# Designing a minibinder for small ribosomal subunit protein bS20

The target is small ribosomal subunit protein bS20 from Oscillospiraceae.

Target sequence: MAAAKNAGPKKRPTPEKRDKTNKIRAARNKATKSALKTAIKKAYVGGTDRVAVIRYAIKRVDQACAKGILHKNNAARKKSQLMKLLNKAS

Starting binder sequence: DDEDAIFDAADTAESRAEIVAKIAEILEKAGADDFAARVRRVGKEATSYRELKRGVADVMEAYVKKVDDESDDPEEDDRADDVRTEAFEILAEQ

Backbone model:
């Protein structure tokens, strides 16, 4: 008989719950973008181990594209540029 | 063929200034005059290609970060990334 404690419209989702989920996703996407930008920077302007660094940057481009963080056309362009750089370094 | 020997012979204040001018113009065309001025300052202070590459790359990272912080438009982020890549390609040619 605990019917009185179910008084109705308080049971809908709260903005705080939605905001927390959005903040977690946004932070994860930002971290992925930051890691990608760092990998690309090291590929172009880093010092040693050019081949390994360039291959890692290519991997990070593919990963960002798979997560939907990077559009397919942008990822293809970035990969093409990194492959050109890899050929030059090899 | 010897990359180190070629870089040593080509690494002059004049060749670094040419690189700086190309990259600063790219930034000015993108409307980023403050960042172009920062690139030119790096060029005045750098004494080697290595110093130039590091300093210019740092400016380009700050430029992309500012665009990302000030805009949610993915097209503006893509354009800023393209500008950064153009600059990096010029740096990598040396």

Every structure here is a prediction, and every outcome comes from a computed assessment of the interface, with nothing measured.

## Variant 1

Q: What does E89R, in the binder's helix 5, do to the starting design?

A: The ranking is essentially unchanged. The edit swaps a negative side chain for a positive one, but neither sequence has a reliably predicted placement on the target, so there are no contacts to compare. The starting design remains the baseline.

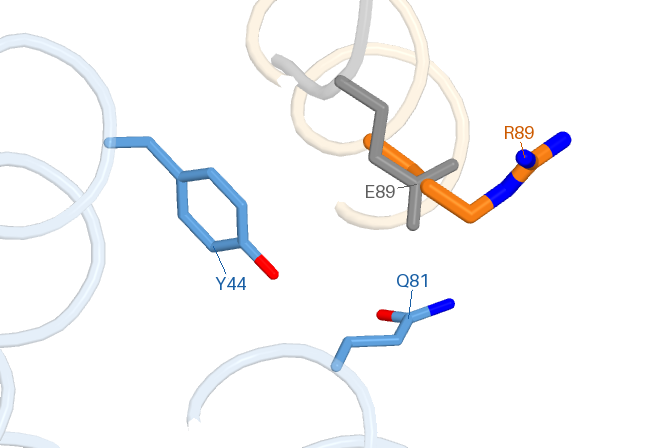
Binder edit E89R is shown with target Y44 and Q81; in the close-ups, the old side chain is gray, the new one orange and the target's residues blue. The close-ups each come from a single predicted structure, whose polar contacts are dashed; only those that persist from model to model count as bonds in the text.

## Variant 2

Q: How does the binder fare with D78S and F88V, both in helix 5?

A: It ranks lower than the baseline. One edit removes a negative charge, and the other replaces an aromatic ring with a small branched group. The placement is still uncertain, so contacts cannot explain the drop or assign it to either edit. Both are discarded.

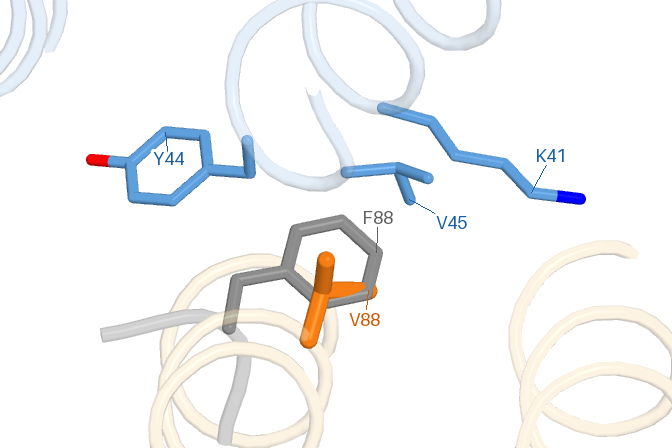
Binder edit F88V is shown with target K41, Y44 and V45.

## Variant 3

Q: What follows from combining E61G in binder helix 4 with D78E and F88V in helix 5?

A: The modelled interaction gets weaker, again without a trustworthy pose. Glycine tends to destabilize helices, while D78E lengthens a side chain and keeps its charge. F88V is shared with variant 2, which makes it a suspect, but it is never tested alone. The baseline stays.

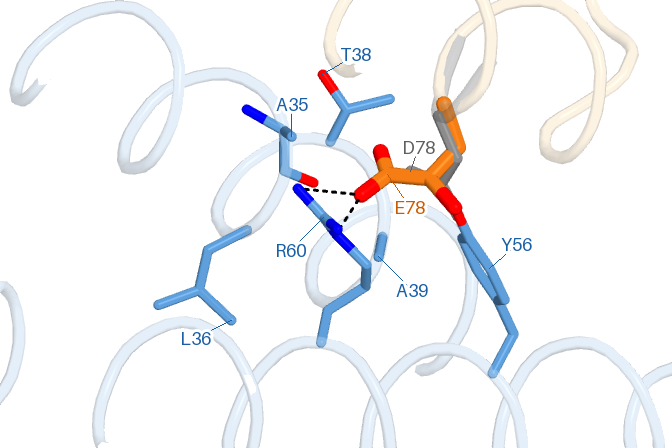
Binder edit D78E is shown with target A35, L36, T38, A39, Y56 and R60, with the old binder laid onto the new pose.

## Variant 4

Q: What is the effect of I6F in binder helix 1, R54N in helix 4 and T85I in helix 5?

A: Together they are expected to enhance affinity, and the binder now takes up a defined position. Binder I85 rests against target I40, N54 just brushes target V45, and F6 makes no consistent contact.

Replacing a polar threonine with isoleucine plausibly gives target I40 a better nonpolar partner. Removing an arginine may also help against a target so rich in positive charge. No edit is isolated, so the credit is shared, and all three enter the new baseline.

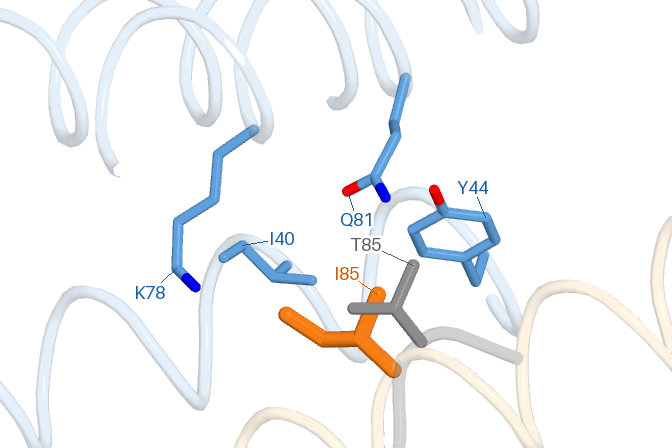
Binder edit T85I is shown with target I40, Y44, K78 and Q81.

## Variant 5

Q: Does E93Q, near the end of binder helix 5, alter the prediction?

A: The variant ranks about level with the baseline. Binder residue 93 only grazes target K88, whether it is glutamate or glutamine. Its charge appears to matter little at this fringe of the interface, and the edit is not kept.

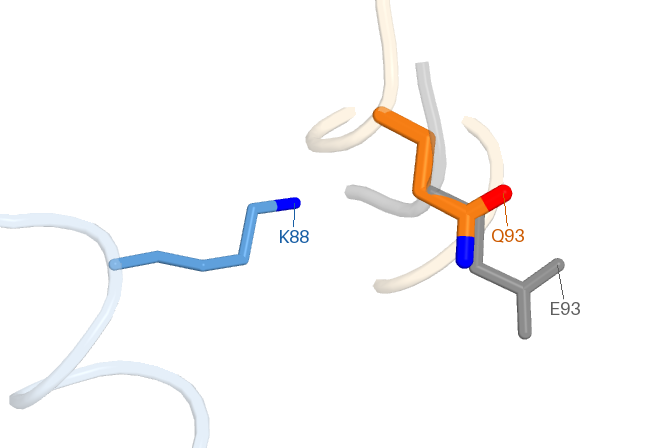
Binder edit E93Q is shown with target K88.

## Variant 6

Q: What happens with D81S in binder helix 5?

A: The modelled interaction gets much weaker. In the baseline, binder D81 lies against target K37 and forms a salt bridge with target K78. Serine is short and neutral, so it cannot supply that charge pairing, and the variant has no dependable pose. This single edit suggests that the acid beside these lysines is an anchor. D81 stays.

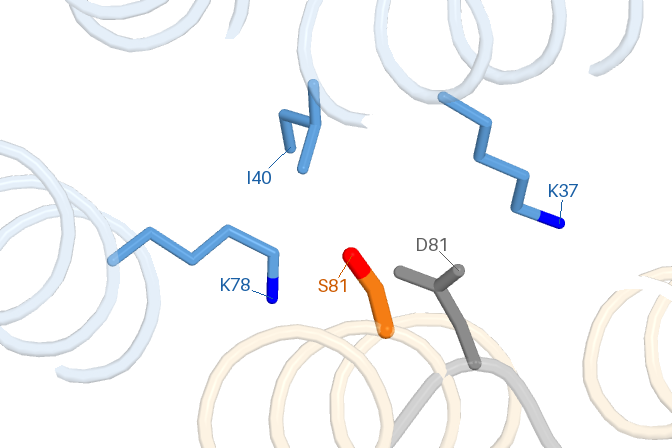
Binder edit D81S is shown with target K37, I40 and K78.

## Variant 7

Q: How does F88R in binder helix 5 compare with the baseline?

A: It ranks lower. Binder F88 sits against target K41, Y44 and V45, a patch where a lysine's carbon chain, an aromatic ring and a valine offer nonpolar surface. With arginine, the placement becomes uncertain. A likely reason is that the edit gives up hydrophobic packing while bringing a positive charge close to target K41. The baseline keeps F88.

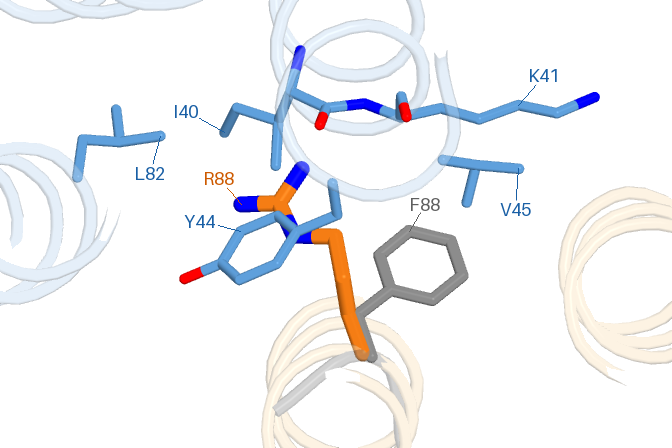
Binder edit F88R is shown with target I40, K41, Y44, V45 and L82, with the variant laid onto the earlier pose.

## Variant 8

Q: What does the prediction make of E61Y in binder helix 4?

A: The edit is expected to reduce affinity sharply. Binder E61 lies along target K41, whereas the tyrosine variant cannot be placed with confidence. A flexible, negative side chain probably suits this lysine better than a bulky neutral ring does. Variant 3 also removes this acid and ranks lower, though alongside other edits. E61 is retained.

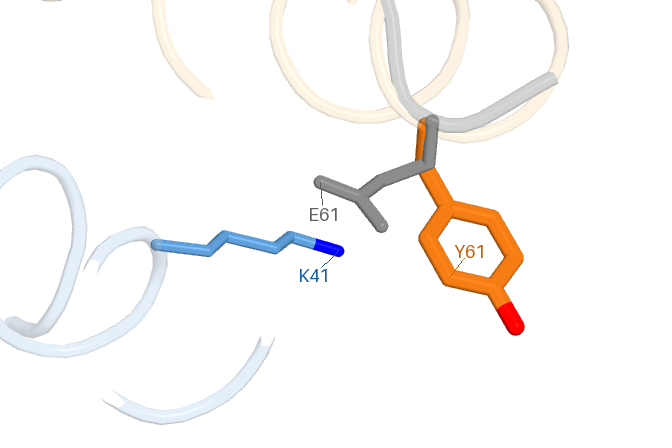
Binder edit E61Y is shown with target K41, with the variant laid onto the earlier pose.

## Variant 9

Q: What comes of pairing V64A with K66E in binder helix 4?

A: The modelled interaction gets stronger. Binder V64 presses on target K37, while the smaller A64 only skims it. Position 66 has no lasting target contact before or after.

Elsewhere, binder D77 gains salt bridges with target K33 and K37, and binder D69 gains one with target K30. In exchange, binder E89 loses its hydrogen bond and packing with target Q81, and binder A92 stops packing against target Y44.

Alanine may leave room for target K37 to reach an acid, and the charge reversal may improve long-range attraction to the basic target. Their effects cannot be separated, and both edits join the baseline.

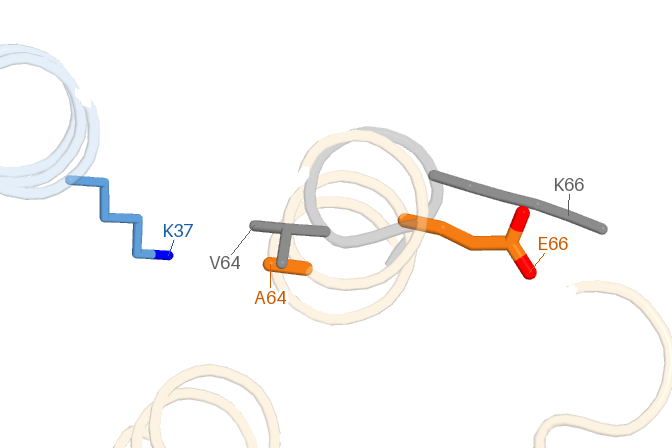
Binder edits V64A and K66E are shown with target K37.

## Variant 10

Q: How does the binder respond to K53M in helix 4 with D82A and R84D in helix 5?

A: It ranks far lower, and its pose is no longer reliable. In the baseline, binder K53 makes no regular contact, but D82 forms a salt bridge with target R77. Binder R84 leans on target K37 and hydrogen-bonds to its backbone.

Alanine cannot make the salt bridge, and aspartate lacks arginine's reach and its hydrogen-bond donors. Either loss could matter, and K53M cannot be ruled out. Even on a basic target, adding an acid does not guarantee a gain. None of these edits is kept.

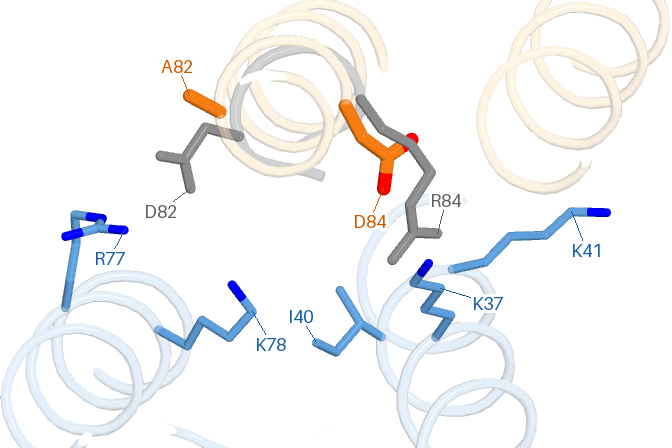
Binder edits R84D and D82A are shown with target K37, I40, K41, R77 and K78, with the variant laid onto the earlier pose.

## Variant 11

Q: What does R84Y, in binder helix 5, do on its own?

A: The modelled interaction becomes much weaker. Binder R84's packing and backbone hydrogen bond with target K37 give way to an uncertain placement. Tyrosine's rigid ring and polar tip may fit poorly among these particular neighbours, but without a dependable structure the cause is unresolved. The baseline is unchanged.

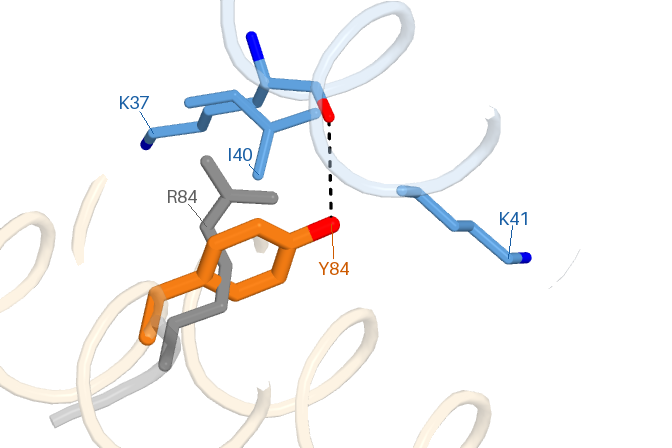
Binder edit R84Y is shown with target K37, I40 and K41.

## Variant 12

Q: Where does D68H in binder helix 4 rank?

A: It ranks far below the baseline. Binder D68 makes only glancing contact with target K30 and K37, yet the histidine variant has no settled pose. Such light contact does not by itself explain so large a drop. One inference is that a compact, negative side chain is valuable near these lysines even without tight packing. D68 stays.

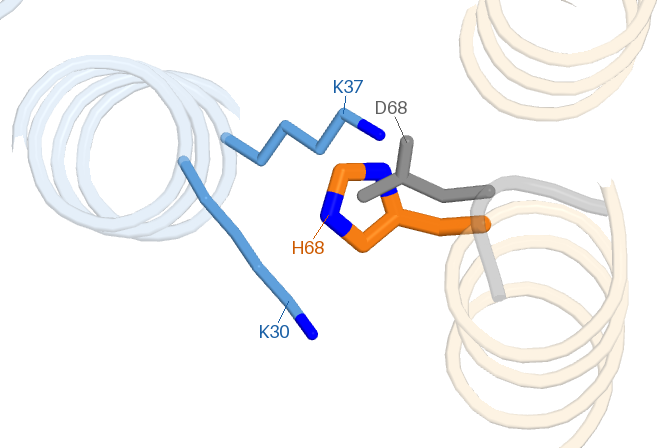
Binder edit D68H is shown with target K30 and K37.

## Variant 13

Q: What is predicted for K53N and D68E in binder helix 4, together with L91Q in helix 5?

A: The combination is expected to reduce affinity greatly, and the placement again becomes unreliable. In the baseline, binder K53 has no stable target contact, D68 lightly touches target K30 and K37, and L91 just reaches target V45.

D68E preserves the charge, so length may matter at that position too. However, L91Q also puts a polar group beside a nonpolar target residue, and K53N could affect the binder's own helix. The cause cannot be narrowed down, and all three are dropped.

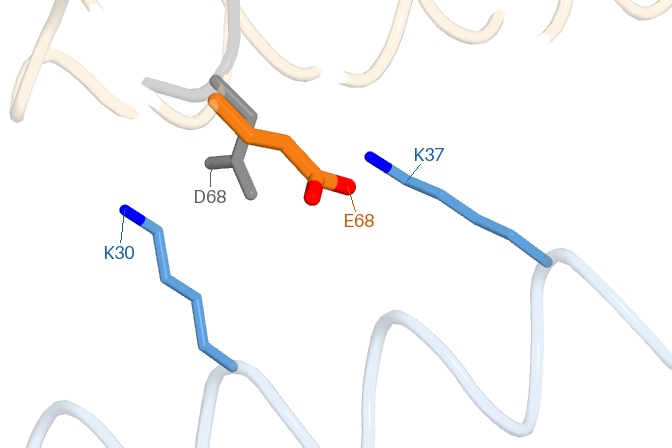
Binder edit D68E is shown with target K30 and K37, with the variant laid onto the earlier pose.

## Variant 14

Q: What difference does E89D make in binder helix 5?

A: The modelled interaction weakens. Binder E89 rests against target Y44, while aspartate, one methylene shorter, hardly reaches it. Since the charge is the same, the loss probably reflects reduced reach, and perhaps aspartate's poorer fit in a helix. The baseline keeps E89.

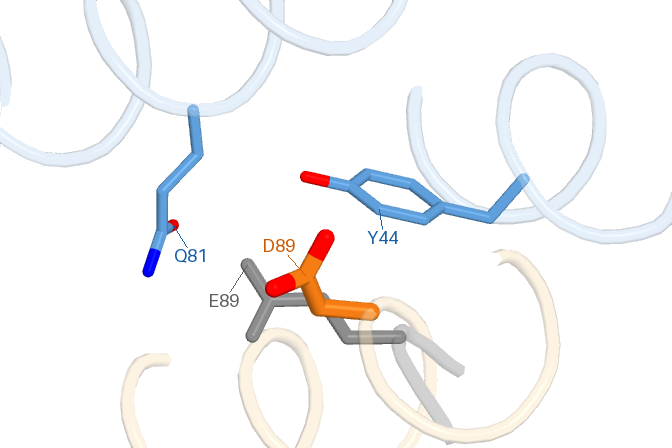
Binder edit E89D is shown with target Y44 and Q81.

## Variant 15

Q: How does F88L in binder helix 5 fare?

A: This variant ranks higher. In the current baseline, binder F88 packs against target K41 and Y44, and leucine keeps the Y44 contact. In helix 4, binder A57 now meets target K41, and binder E61 gains hydrogen bonds to target T38, including its backbone. Binder I85 loses its packing against target I40 and Y44.

Leucine remains hydrophobic, unlike the arginine of variant 7, and reaches farther than the valine of variants 2 and 3. Being smaller than phenylalanine, it may let helix 4 settle closer to the target. F88L is carried forward.

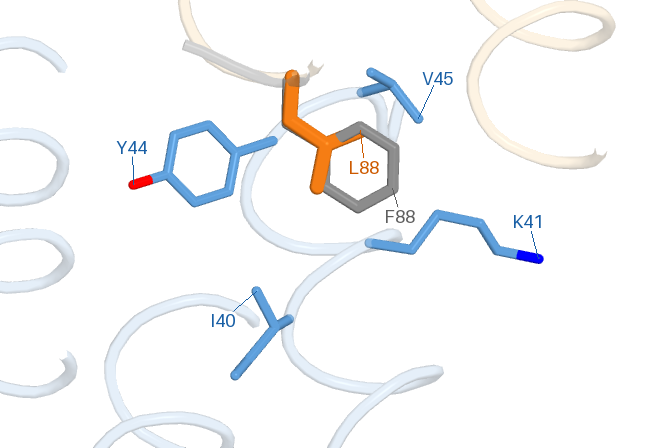
Binder edit F88L is shown with target I40, K41, Y44 and V45.

## Variant 16

Q: What is the result of A92V in binder helix 5?

A: Predicted affinity is about the same. Valine turns a faint contact with target Y44 into real packing. Binder K65 gains a hydrogen bond to target T38, binder R84 reaches target I40, and the salt bridge with target K30 passes from binder D69 to D72. The added contacts bring no clear benefit, for reasons the structure does not reveal. The baseline keeps A92.

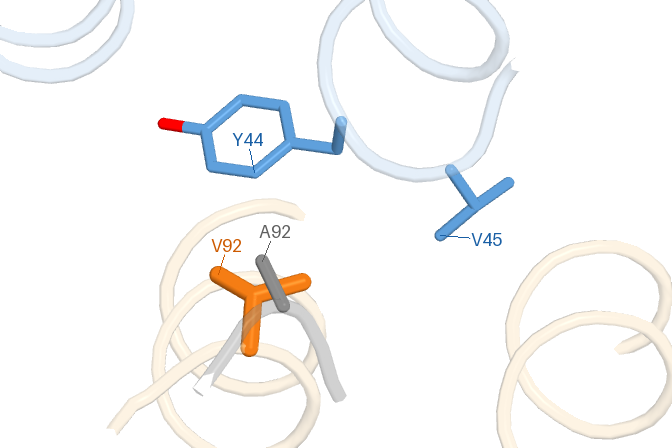
Binder edit A92V is shown with target Y44 and V45.

## Variant 17

Q: What does R84F in binder helix 5 do to the baseline?

A: It is expected to enhance affinity. Binder R84's hydrogen bond to the backbone of target K37 disappears, but phenylalanine spreads across target K37, I40 and K41. The ring plausibly suits the isoleucine and the lysines' carbon chains, and it removes a positive charge from between those lysines.

Binder E61 now packs on target T38, though it loses its hydrogen bond to that residue's backbone, and binder K65 gains a hydrogen bond to T38. Binder D69 trades its salt bridge with target K30 for a backbone hydrogen bond, and binder I85 stops packing against target K78.

The contrast with R84Y is instructive. Tyrosine's hydroxyl may be unwelcome here, but variant 11 also has F88, one helical turn away, where this variant has L88. Crowding between two rings is therefore another possible explanation. R84F enters the baseline.

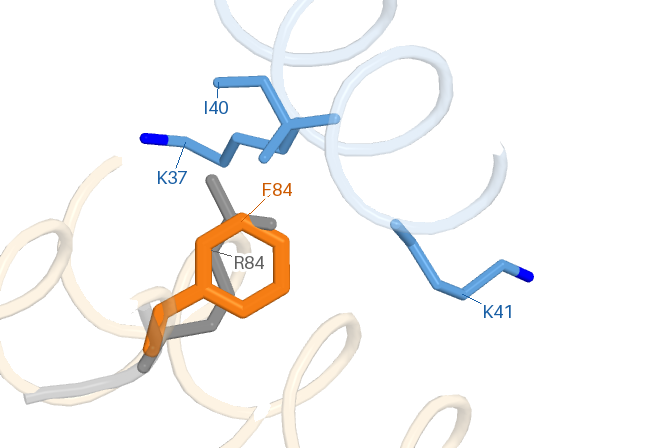
Binder edit R84F is shown with target K37, I40 and K41.

## Variant 18

Q: What happens when D69A in binder helix 4 accompanies E89V in helix 5?

A: The pair ranks lower. Binder A69 keeps the backbone hydrogen bond with target K30, and V89 still packs against target Y44. Binder K65 gains contact with target K37, while binder I85 loses its packing against target Y44.

The edited positions keep their contacts, so these explain little. Removing two negative charges may lessen attraction to the target, and valine is less suited to a helix than glutamate. Neither edit is isolated, and neither is kept.

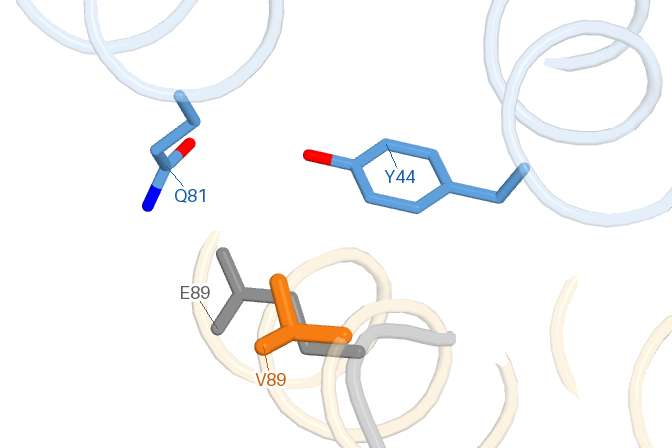
Binder edit E89V is shown with target Y44 and Q81.

## The resulting design

Variant 17 is the best design overall, carrying I6F, R54N, V64A, K66E, R84F, T85I and F88L. It ranks far higher than the starting design, and its interface is predicted with confidence.

Final binder sequence: DDEDAFFDAADTAESRAEIVAKIAEILEKAGADDFAARVRRVGKEATSYRELKNGVADVMEAYAKEVDDESDDPEEDDRADDVFIEALEILAEQ

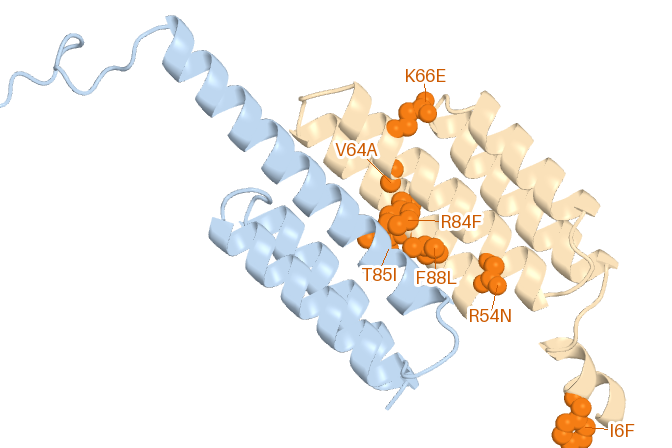
The whole final complex is shown with the target in pale blue, the binder in pale orange and the side chains that differ from the start as orange spheres.

## What this target wants from a binder

The predictions favor a pair of binder helices, 4 and 5, that cover a small nonpolar patch and offer acids to the basic residues beside it.

On the patch formed by target I40, Y44, V45 and the carbon chains of K37 and K41, they favor hydrophobic side chains of the appropriate size: phenylalanine at binder position 84, isoleucine at 85 and leucine at 88. Binder A57, A64 and L91 line the edges, and E89 is long enough to rest on target Y44.

Around the patch, they favor negative charge. Binder D81 pairs with target K37 and K78, E61 with K41, and D68 with K33, and single edits at each of these binder positions cause large predicted losses. The network extends through binder D58 to target K41, D72 to K30, D77 to K33 and K37, D78 to R77 and K78, and D82 to R77. Binder E61 and K65 add hydrogen bonds to target T38, with K65 also reaching target S34.

The predictions argue against replacing the acids at binder positions 61, 68 and 81 with neutral residues, putting a positive charge at 88, or shortening the side chain at 89. They also disfavor tyrosine at 84, at least alongside F88. Extra bulk at binder position 92 and removal of the charge at 93 make little predicted difference.